# Mutations in a two-helix minibinder against a DUF4062 domain-containing protein

The target was a DUF4062 domain-containing protein; the sequence shown may be only one domain of it. The binder was a 63-residue minibinder that contacts it mainly through the first of two helices.

Target sequence: MRHIRIFISSVQKELAEERRVIRDYVRRDALLHQFFDVFLFEDLPASDRRTDDVYLEEVGRCSIYMGILGNEYGSTDSTGLSPTEREFDHATAYGKTRLIFVKGTEDGGRDPKMMALIHKAGGQLIR

Starting design: MSEEELRRLGRAAKRYLYSYLIEMLEEWRREIEESRDEDDEDVEKELERIERVLEAIKEDEEQ

A model of the two together, with the target as the first chain:
């Protein structure tokens, strides 16, 4: 039976612990590990991380897009979008199941662009 | 993020993934039953596995 792929989308540096916790929780659960594989970009060999399109290809291969949205919006490209938002938009365009967790924060600690993304995405507050 | 908050994240993720898995398995069971060949033992084994997984999820949620 082929495993169901989960792509975790978040600002990698800010949310490194949360990304690892999700991966490890799924891998160590007696039932979940039988059905789900979690994709983290940082788990790829360095040689495979050379193209910008690798992220979107992996989003396209997933069944479940899992977003963890925190304080930072991330670095923007020439279109003004962060990697997290590009991944979210790609998952939405391809009809993927989207699970969105919103990290709680003080009002003054969140980037306005991230506040806009959270509003666009909807999500479950985890604080 | 505190250890308590990380544990809540893990439990919330588990809850959502269990719901996803239940729906997928129920849909798969329905598809198998609709196309079922009465003589196919492999089909019967697959149905039994689906039922065992669904029951295991139910039991875990009741803990």
């Amino acid at each position: 039976m082929r495993h169901i792929r989960i792509f975790i989308s978040s600002v990698q540096k800010e949310l490194a612990e949360e990304r690892r916790v999700i991966r490890d929780y799924v891998r160590r659960d007696a039932l979940l590990h039988q059905f789900f594989d979690v994709f983290l970009f940082e788990d790829l060999p360095a040689s495979d991380r050379r193209t910008d399109d690798v992220y979107l290809e992996e989003v396209g291969r997933c069944s479940i897009y899992m977003g963890i949205l925190g304080n930072e919006y991330g670095s923007t490209d020439s279109t003004g979008l962060s990697p997290t938002e590009r991944e979210f938009d790609h998952a939405t365009a391809y009809g993927k199941t989207r699970l969105i967790f919103v990290k709680g924060t003080e009002d003054g600690g969140r980037d306005p662009k991230m506040m806009a993304l959270i509003h666009k995405a909807g999500g479950q507050l985890i604080r | 993020m505190s250890e308590e908050e990380l544990r809540r994240l893990g439990r919330a993720a588990k809850r959502y993934l269990y719901s996803y898995l239940i729906e997928m398995l129920e849909e798969w069971r329905r598809e198998i039953e609709e196309s079922r060949d009465e003589d196919d033992e492999d089909v019967e084994k697959e149905l039994e596995r689906i039922e065992r997984v669904l029951e295991a999820i139910k039991e875990d949620e009741e803990q």

The target site was largely greasy. Its helices offered Val21, Ile22, Tyr25, Leu31, Leu32 and Phe35, and its strands Ile4, Ile6, Phe36, Ile64, Leu99 and Phe101. Charge lay among these residues, in Glu17, Glu18, Asp29, Lys103 and Arg127.

In the starting design, binder Leu6, Leu9, Leu17, Tyr20 and Leu21 covered much of the hydrophobic surface, while Lys14 formed a salt bridge with target Asp29. Helix 2 added Val53 on Phe35 and Ala56 on Leu31.

Nothing here was measured: both the complexes and the verdicts on them were computed, the latter from scores of the modelled interfaces.

## E51N

The first candidate replaced Glu51, on binder helix 2, with Asn. Glu51 had no steady contact with the target.

Predicted affinity was essentially unchanged, and the best design so far stayed as it was. Asn51 made no steady contact either, so the mutation probably swapped one solvent-facing polar residue for another.

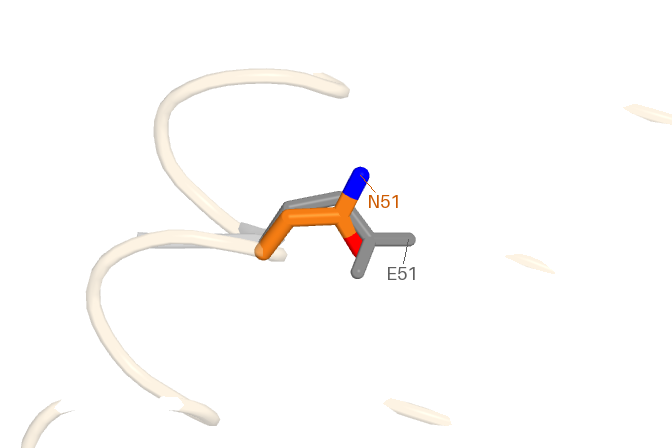
Close-up of E51N, with the old side chain in gray and the new one in orange; no target residue, which would be blue, is close enough to be drawn. Only one of the repeated predictions is pictured each time, with dashes for its possible hydrogen bonds; a bond that most other predictions lack is treated as absent in the text.

## L17I

Leu17, on helix 1, packed against target Ile6, Leu32 and Phe36. This mutation exchanged it for Ile, its isomer.

The modelled interface held level, and Leu17 was kept. Ile17 retained all three contacts and added Met66. Equal size and greasiness plausibly explain the tie.

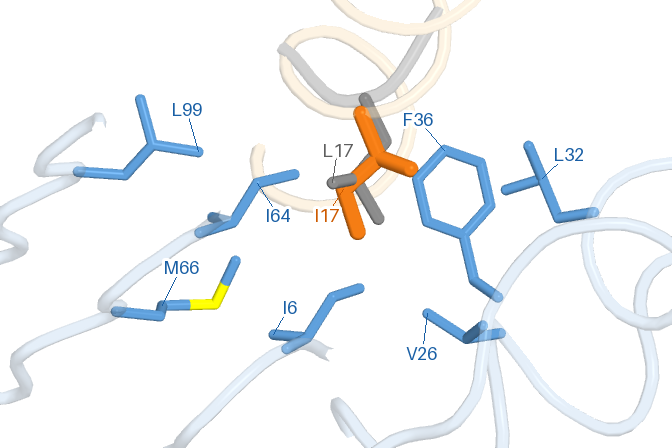
L17I among target residues Ile6, Leu32, Phe36 and Met66.

## M24E + E33L

Two helix 1 positions changed together. Met24 packed on target Ile4, whereas Glu33 had no steady target contact. The candidate put Glu at 24 and Leu at 33.

Predicted affinity rose, and both mutations were carried forward. The contacts do not explain why: Glu24 only grazed Ile4, Leu33 still made no steady contact, and binder Glu5 lost its packing on Arg127. Nearby, Leu25 gained contact with target Met1. The two mutations were never separated, so neither can be credited alone.

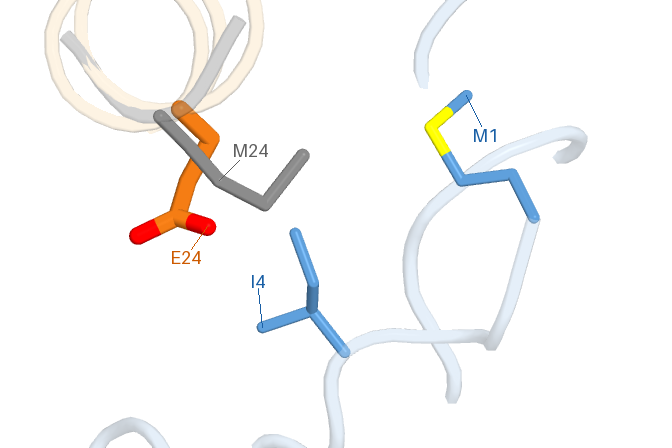
M24E near target residues Met1 and Ile4.

## I57K

Ile57, on helix 2, lay at the edge of the site with only a slight contact to target Leu31. Here it became Lys.

No real change in predicted affinity followed, and Ile57 stayed. Lys57 had no steady contact with the target. Since Ile57 had contributed little contact, there was probably little to lose.

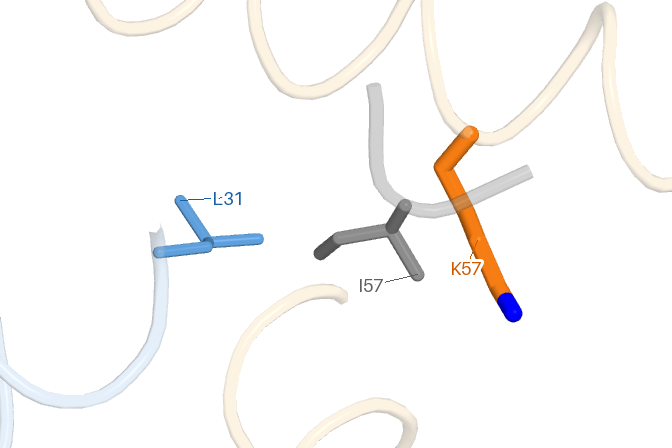
I57K near target residue Leu31.

## L9Q

Leu9, near the middle of the helix 1 contact surface, packed on target Glu18, Ile22, Phe101 and Ile126. The mutation to Gln kept a side chain of similar length but made its end polar.

The modelled interface came out about as good as before, so Leu9 was retained. Gln9 still packed on Ile22 and Phe101 but lost Glu18 and Ile126. Its hydrocarbon portion may have preserved enough of the packing.

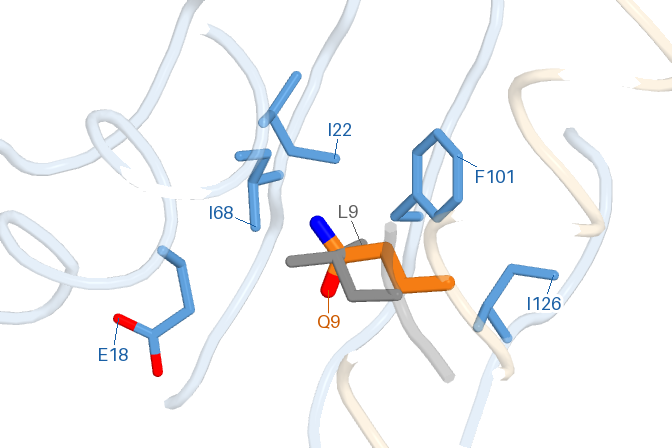
L9Q with target residues Glu18, Ile22, Phe101 and Ile126.

## Y18F + V53T + E59R

Tyr18 on helix 1 packed on target Leu31 and Leu32, and Val53 on helix 2 packed on Phe35. Glu59, also on helix 2, had no steady contact. They became Phe, Thr and Arg.

The candidate matched the best design so far without surpassing it, and none of the three was adopted. Phe18 and Thr53 kept their predecessors' contacts, and Arg59 made none. Phe18 retained the aromatic ring, which probably accounts for its unchanged packing.

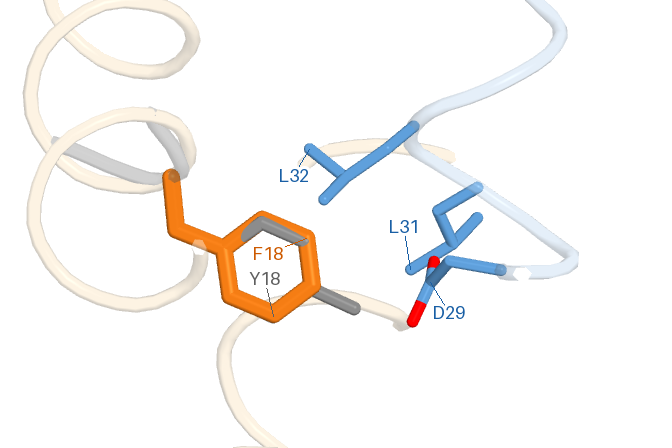
Y18F facing target residues Leu31 and Leu32.

## G10Q

Gly10 sat on helix 1 and, having no side chain, made only slight contact with target Val21 and Tyr25. The mutation placed Gln there.

The modelled interface improved, and G10Q was carried forward. Gln10 packed on both Val21 and Tyr25. As the only mutation in this candidate, it can take the credit, most likely because it added a side chain where there had been none.

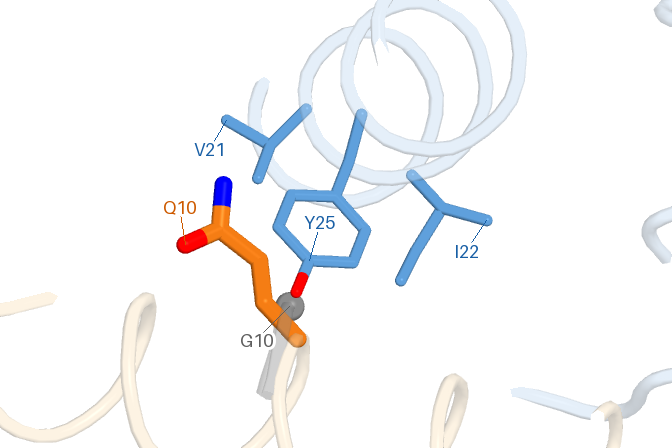
G10Q with target residues Val21, Ile22 and Tyr25.

## A13I + K14N + L25H

This candidate changed three helix 1 positions. Ala13 only brushed target Ile22 and Phe101. Lys14 packed on Tyr25 and Leu32 and formed the salt bridge with Asp29. Leu25 packed on Met1. They became Ile, Asn and His.

Predicted affinity fell sharply, and all three were dropped. Ile13 did pack on Ile22 and Tyr25, and His25 moved its contact to Phe35. Asn14 kept Tyr25, with a hydrogen bond, but lost Leu32 and the salt bridge. Being neutral, Asn cannot replace that charge pairing, which is a likely part of the loss, though the three effects were not separated.

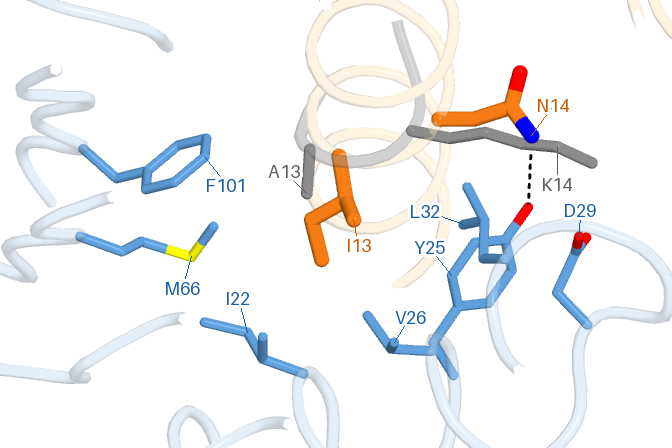
K14N and A13I among target residues Ile22, Tyr25, Asp29 and Leu32.

## M1G + R49F

Met1, in the binder's N-terminal loop, packed on target Glu18 and Lys103. Arg49, on helix 2, hydrogen-bonded to target Gln34. The candidate introduced Gly and Phe.

The result was a draw, and both original residues stayed. Gly1 barely reached Lys103, while Phe49 packed on Phe35. A new aromatic contact may have offset the lost ones, but the pair cannot settle this.

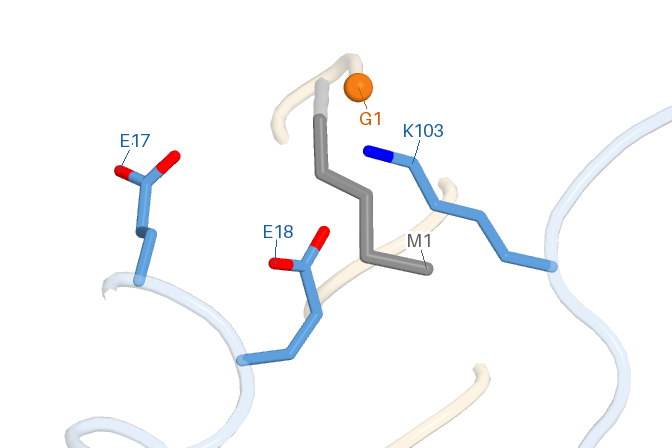
M1G near target residues Glu17, Glu18 and Lys103.

## L9N + Y18M + A56P

Leu9 now packed on target Glu18, Ile22 and Phe101, Tyr18 on Leu31 and Leu32, and Ala56, on helix 2, on Leu31. The mutations were to Asn, Met and Pro.

The modelled interface deteriorated badly, and the best design so far was left untouched. Asn9 kept only Phe101, Met18 kept only Leu31, and Pro56 had no steady contact. Proline is also known to disrupt helices. Any of the three could have contributed to the loss.

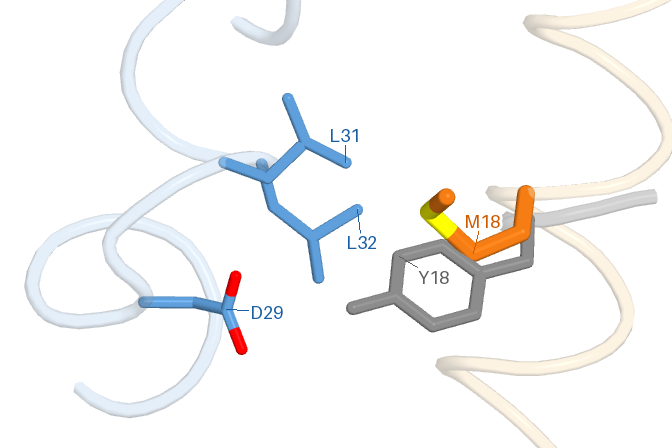
Y18M facing target residues Leu31 and Leu32.

## L6Y

Leu6, on helix 1, packed on target Glu17 and Val21. The mutation to Tyr offered a larger, aromatic side chain with a polar hydroxyl.

Predicted affinity barely moved, and Leu6 was kept. Tyr6 held both contacts and added Glu18. The extra contact brought no visible benefit, and the model does not show why.

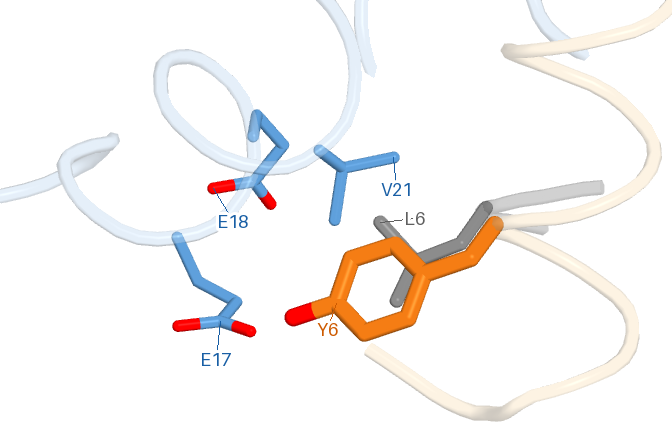
L6Y with target residues Glu17, Glu18 and Val21.

## M1L + A13S + R49F

Met1 again packed on target Glu18 and Lys103, Ala13 only brushed Ile22 and Phe101, and Arg49 hydrogen-bonded to Gln34. Leu, Ser and Phe took their places.

This candidate also ranked level, and nothing was carried forward. Leu1 packed on Glu17 and Glu18 but gave up Lys103, Ser13 touched as lightly as Ala13, and Phe49 again packed on Phe35. The gains and losses may simply have balanced.

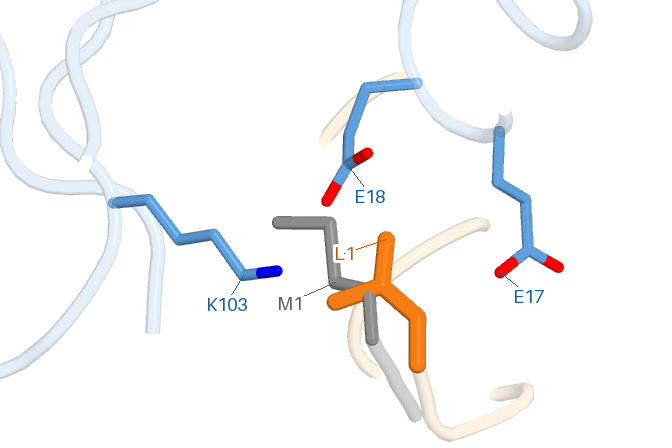
M1L near target residues Glu17, Glu18 and Lys103.

## L17V + W28E

Leu17 packed on target Ile6, Leu32 and Phe36, and Trp28, farther along helix 1, packed on Met1. Val and Glu replaced them.

The modelled interface got worse, so both were rejected. Val17 lost Ile6, and Glu28 scarcely touched Met1. Val is smaller than Leu and covers less hydrophobic surface, a possible cause, but this candidate alone could not separate it from the loss of Trp28.

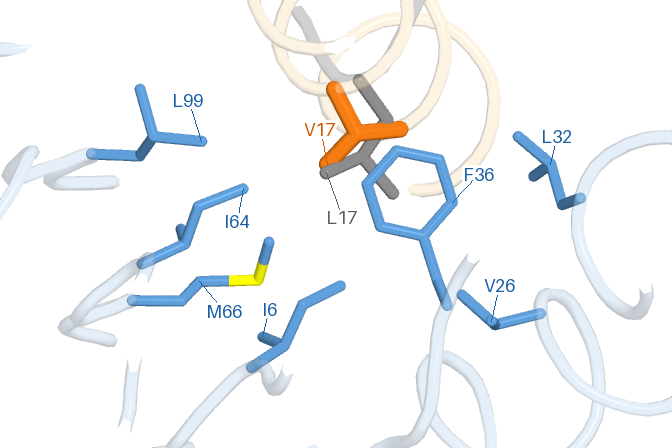
L17V among target residues Ile6, Leu32 and Phe36.

## A12K + Y18L + W28E

Three helix 1 residues changed. Ala12 packed on target Phe101, Tyr18 on Leu31 and Leu32, and Trp28 on Met1. They became Lys, Leu and Glu.

Predicted affinity rose, and all three were carried forward. The Lys12 side chain hydrogen-bonded to the backbone of Arg127, Leu18 kept both leucine contacts, and Glu28 hardly touched Met1. The new hydrogen bond is a plausible contributor, but the trio was tested only together.

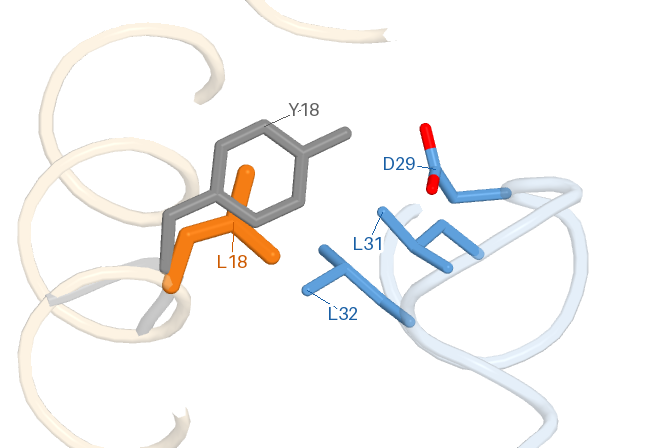
Y18L facing target residues Leu31 and Leu32.

## E5G + V43I + E59R

Glu5 on helix 1 and Val43 and Glu59 on helix 2 all lacked steady target contacts. The candidate substituted Gly, Ile and Arg.

Neither gain nor loss was evident, and the three were set aside. None of the new residues made a steady contact, which fits the flat result.

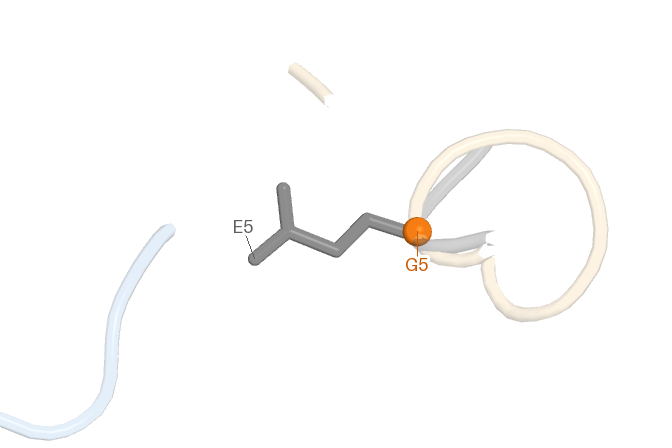
Close-up of E5G, where no target residue is close enough to be drawn.

## R7Q + R49F

Arg7, on helix 1, had no steady target contact, and Arg49, on helix 2, now only grazed Met1. They became Gln and Phe.

The candidate performed on a par with the best design so far, which remained unchanged. Gln7 made no steady contact, and Phe49 packed on Phe35 once more. That packing appears to have added little overall.

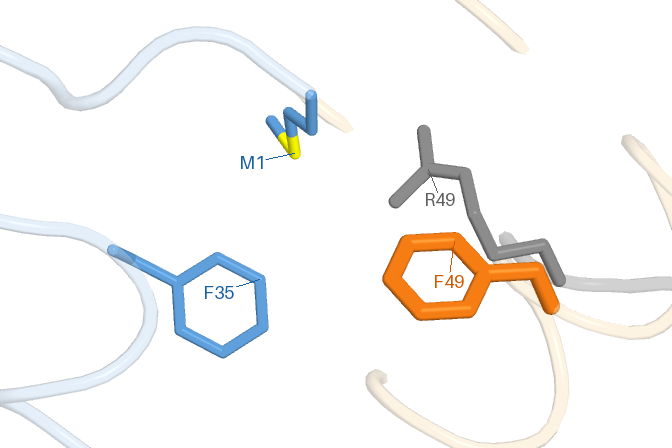
R49F near target residues Met1 and Phe35.

## The final design

The final design carried M24E, E33L, G10Q, A12K, Y18L and W28E. Its modelled interface was confident and far better than that of the starting design.

Final design: MSEEELRRLQRKAKRYLLSYLIEELEEERREILESRDEDDEDVEKELERIERVLEAIKEDEEQ

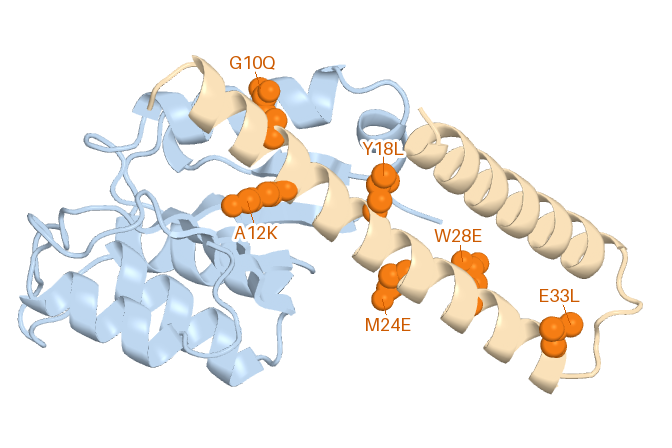
The whole final complex, with the target in pale blue, the binder in pale orange and the side chains that differ from the start as orange spheres.

## What this target wants from a binder

The predictions favored a helix 1 that laid hydrophobic side chains across the target's greasy surface. Position 17 called for Leu or Ile against Leu32 and Phe36; Val appeared only in a losing pair. Position 18 suited Leu, Tyr or Phe against Leu31 and Leu32, while Met was tried only in a heavily losing trio. Position 6 accepted Leu or Tyr. Position 9 tolerated Gln as well as Leu, but Asn there remains doubtful.

Polar residues suited particular places. Gln10, over Val21 and Tyr25, was the clearest single gain. Lys12, beside the backbone of Arg127, came with a gain shared by two other mutations. Lys14, facing Asp29, looked worth keeping, although its replacement was tested only alongside others. Glu was acceptable at 24 and 28 within improving combinations, despite weaker contacts there.

Helix 2 mattered less in these tests: Phe49 repeatedly found Phe35 without a net gain, and Lys57 was neutral. The predictions advised caution with proline at 56 and with removing the positive charge at 14. They also suggested that more contact did not by itself mean a better interface.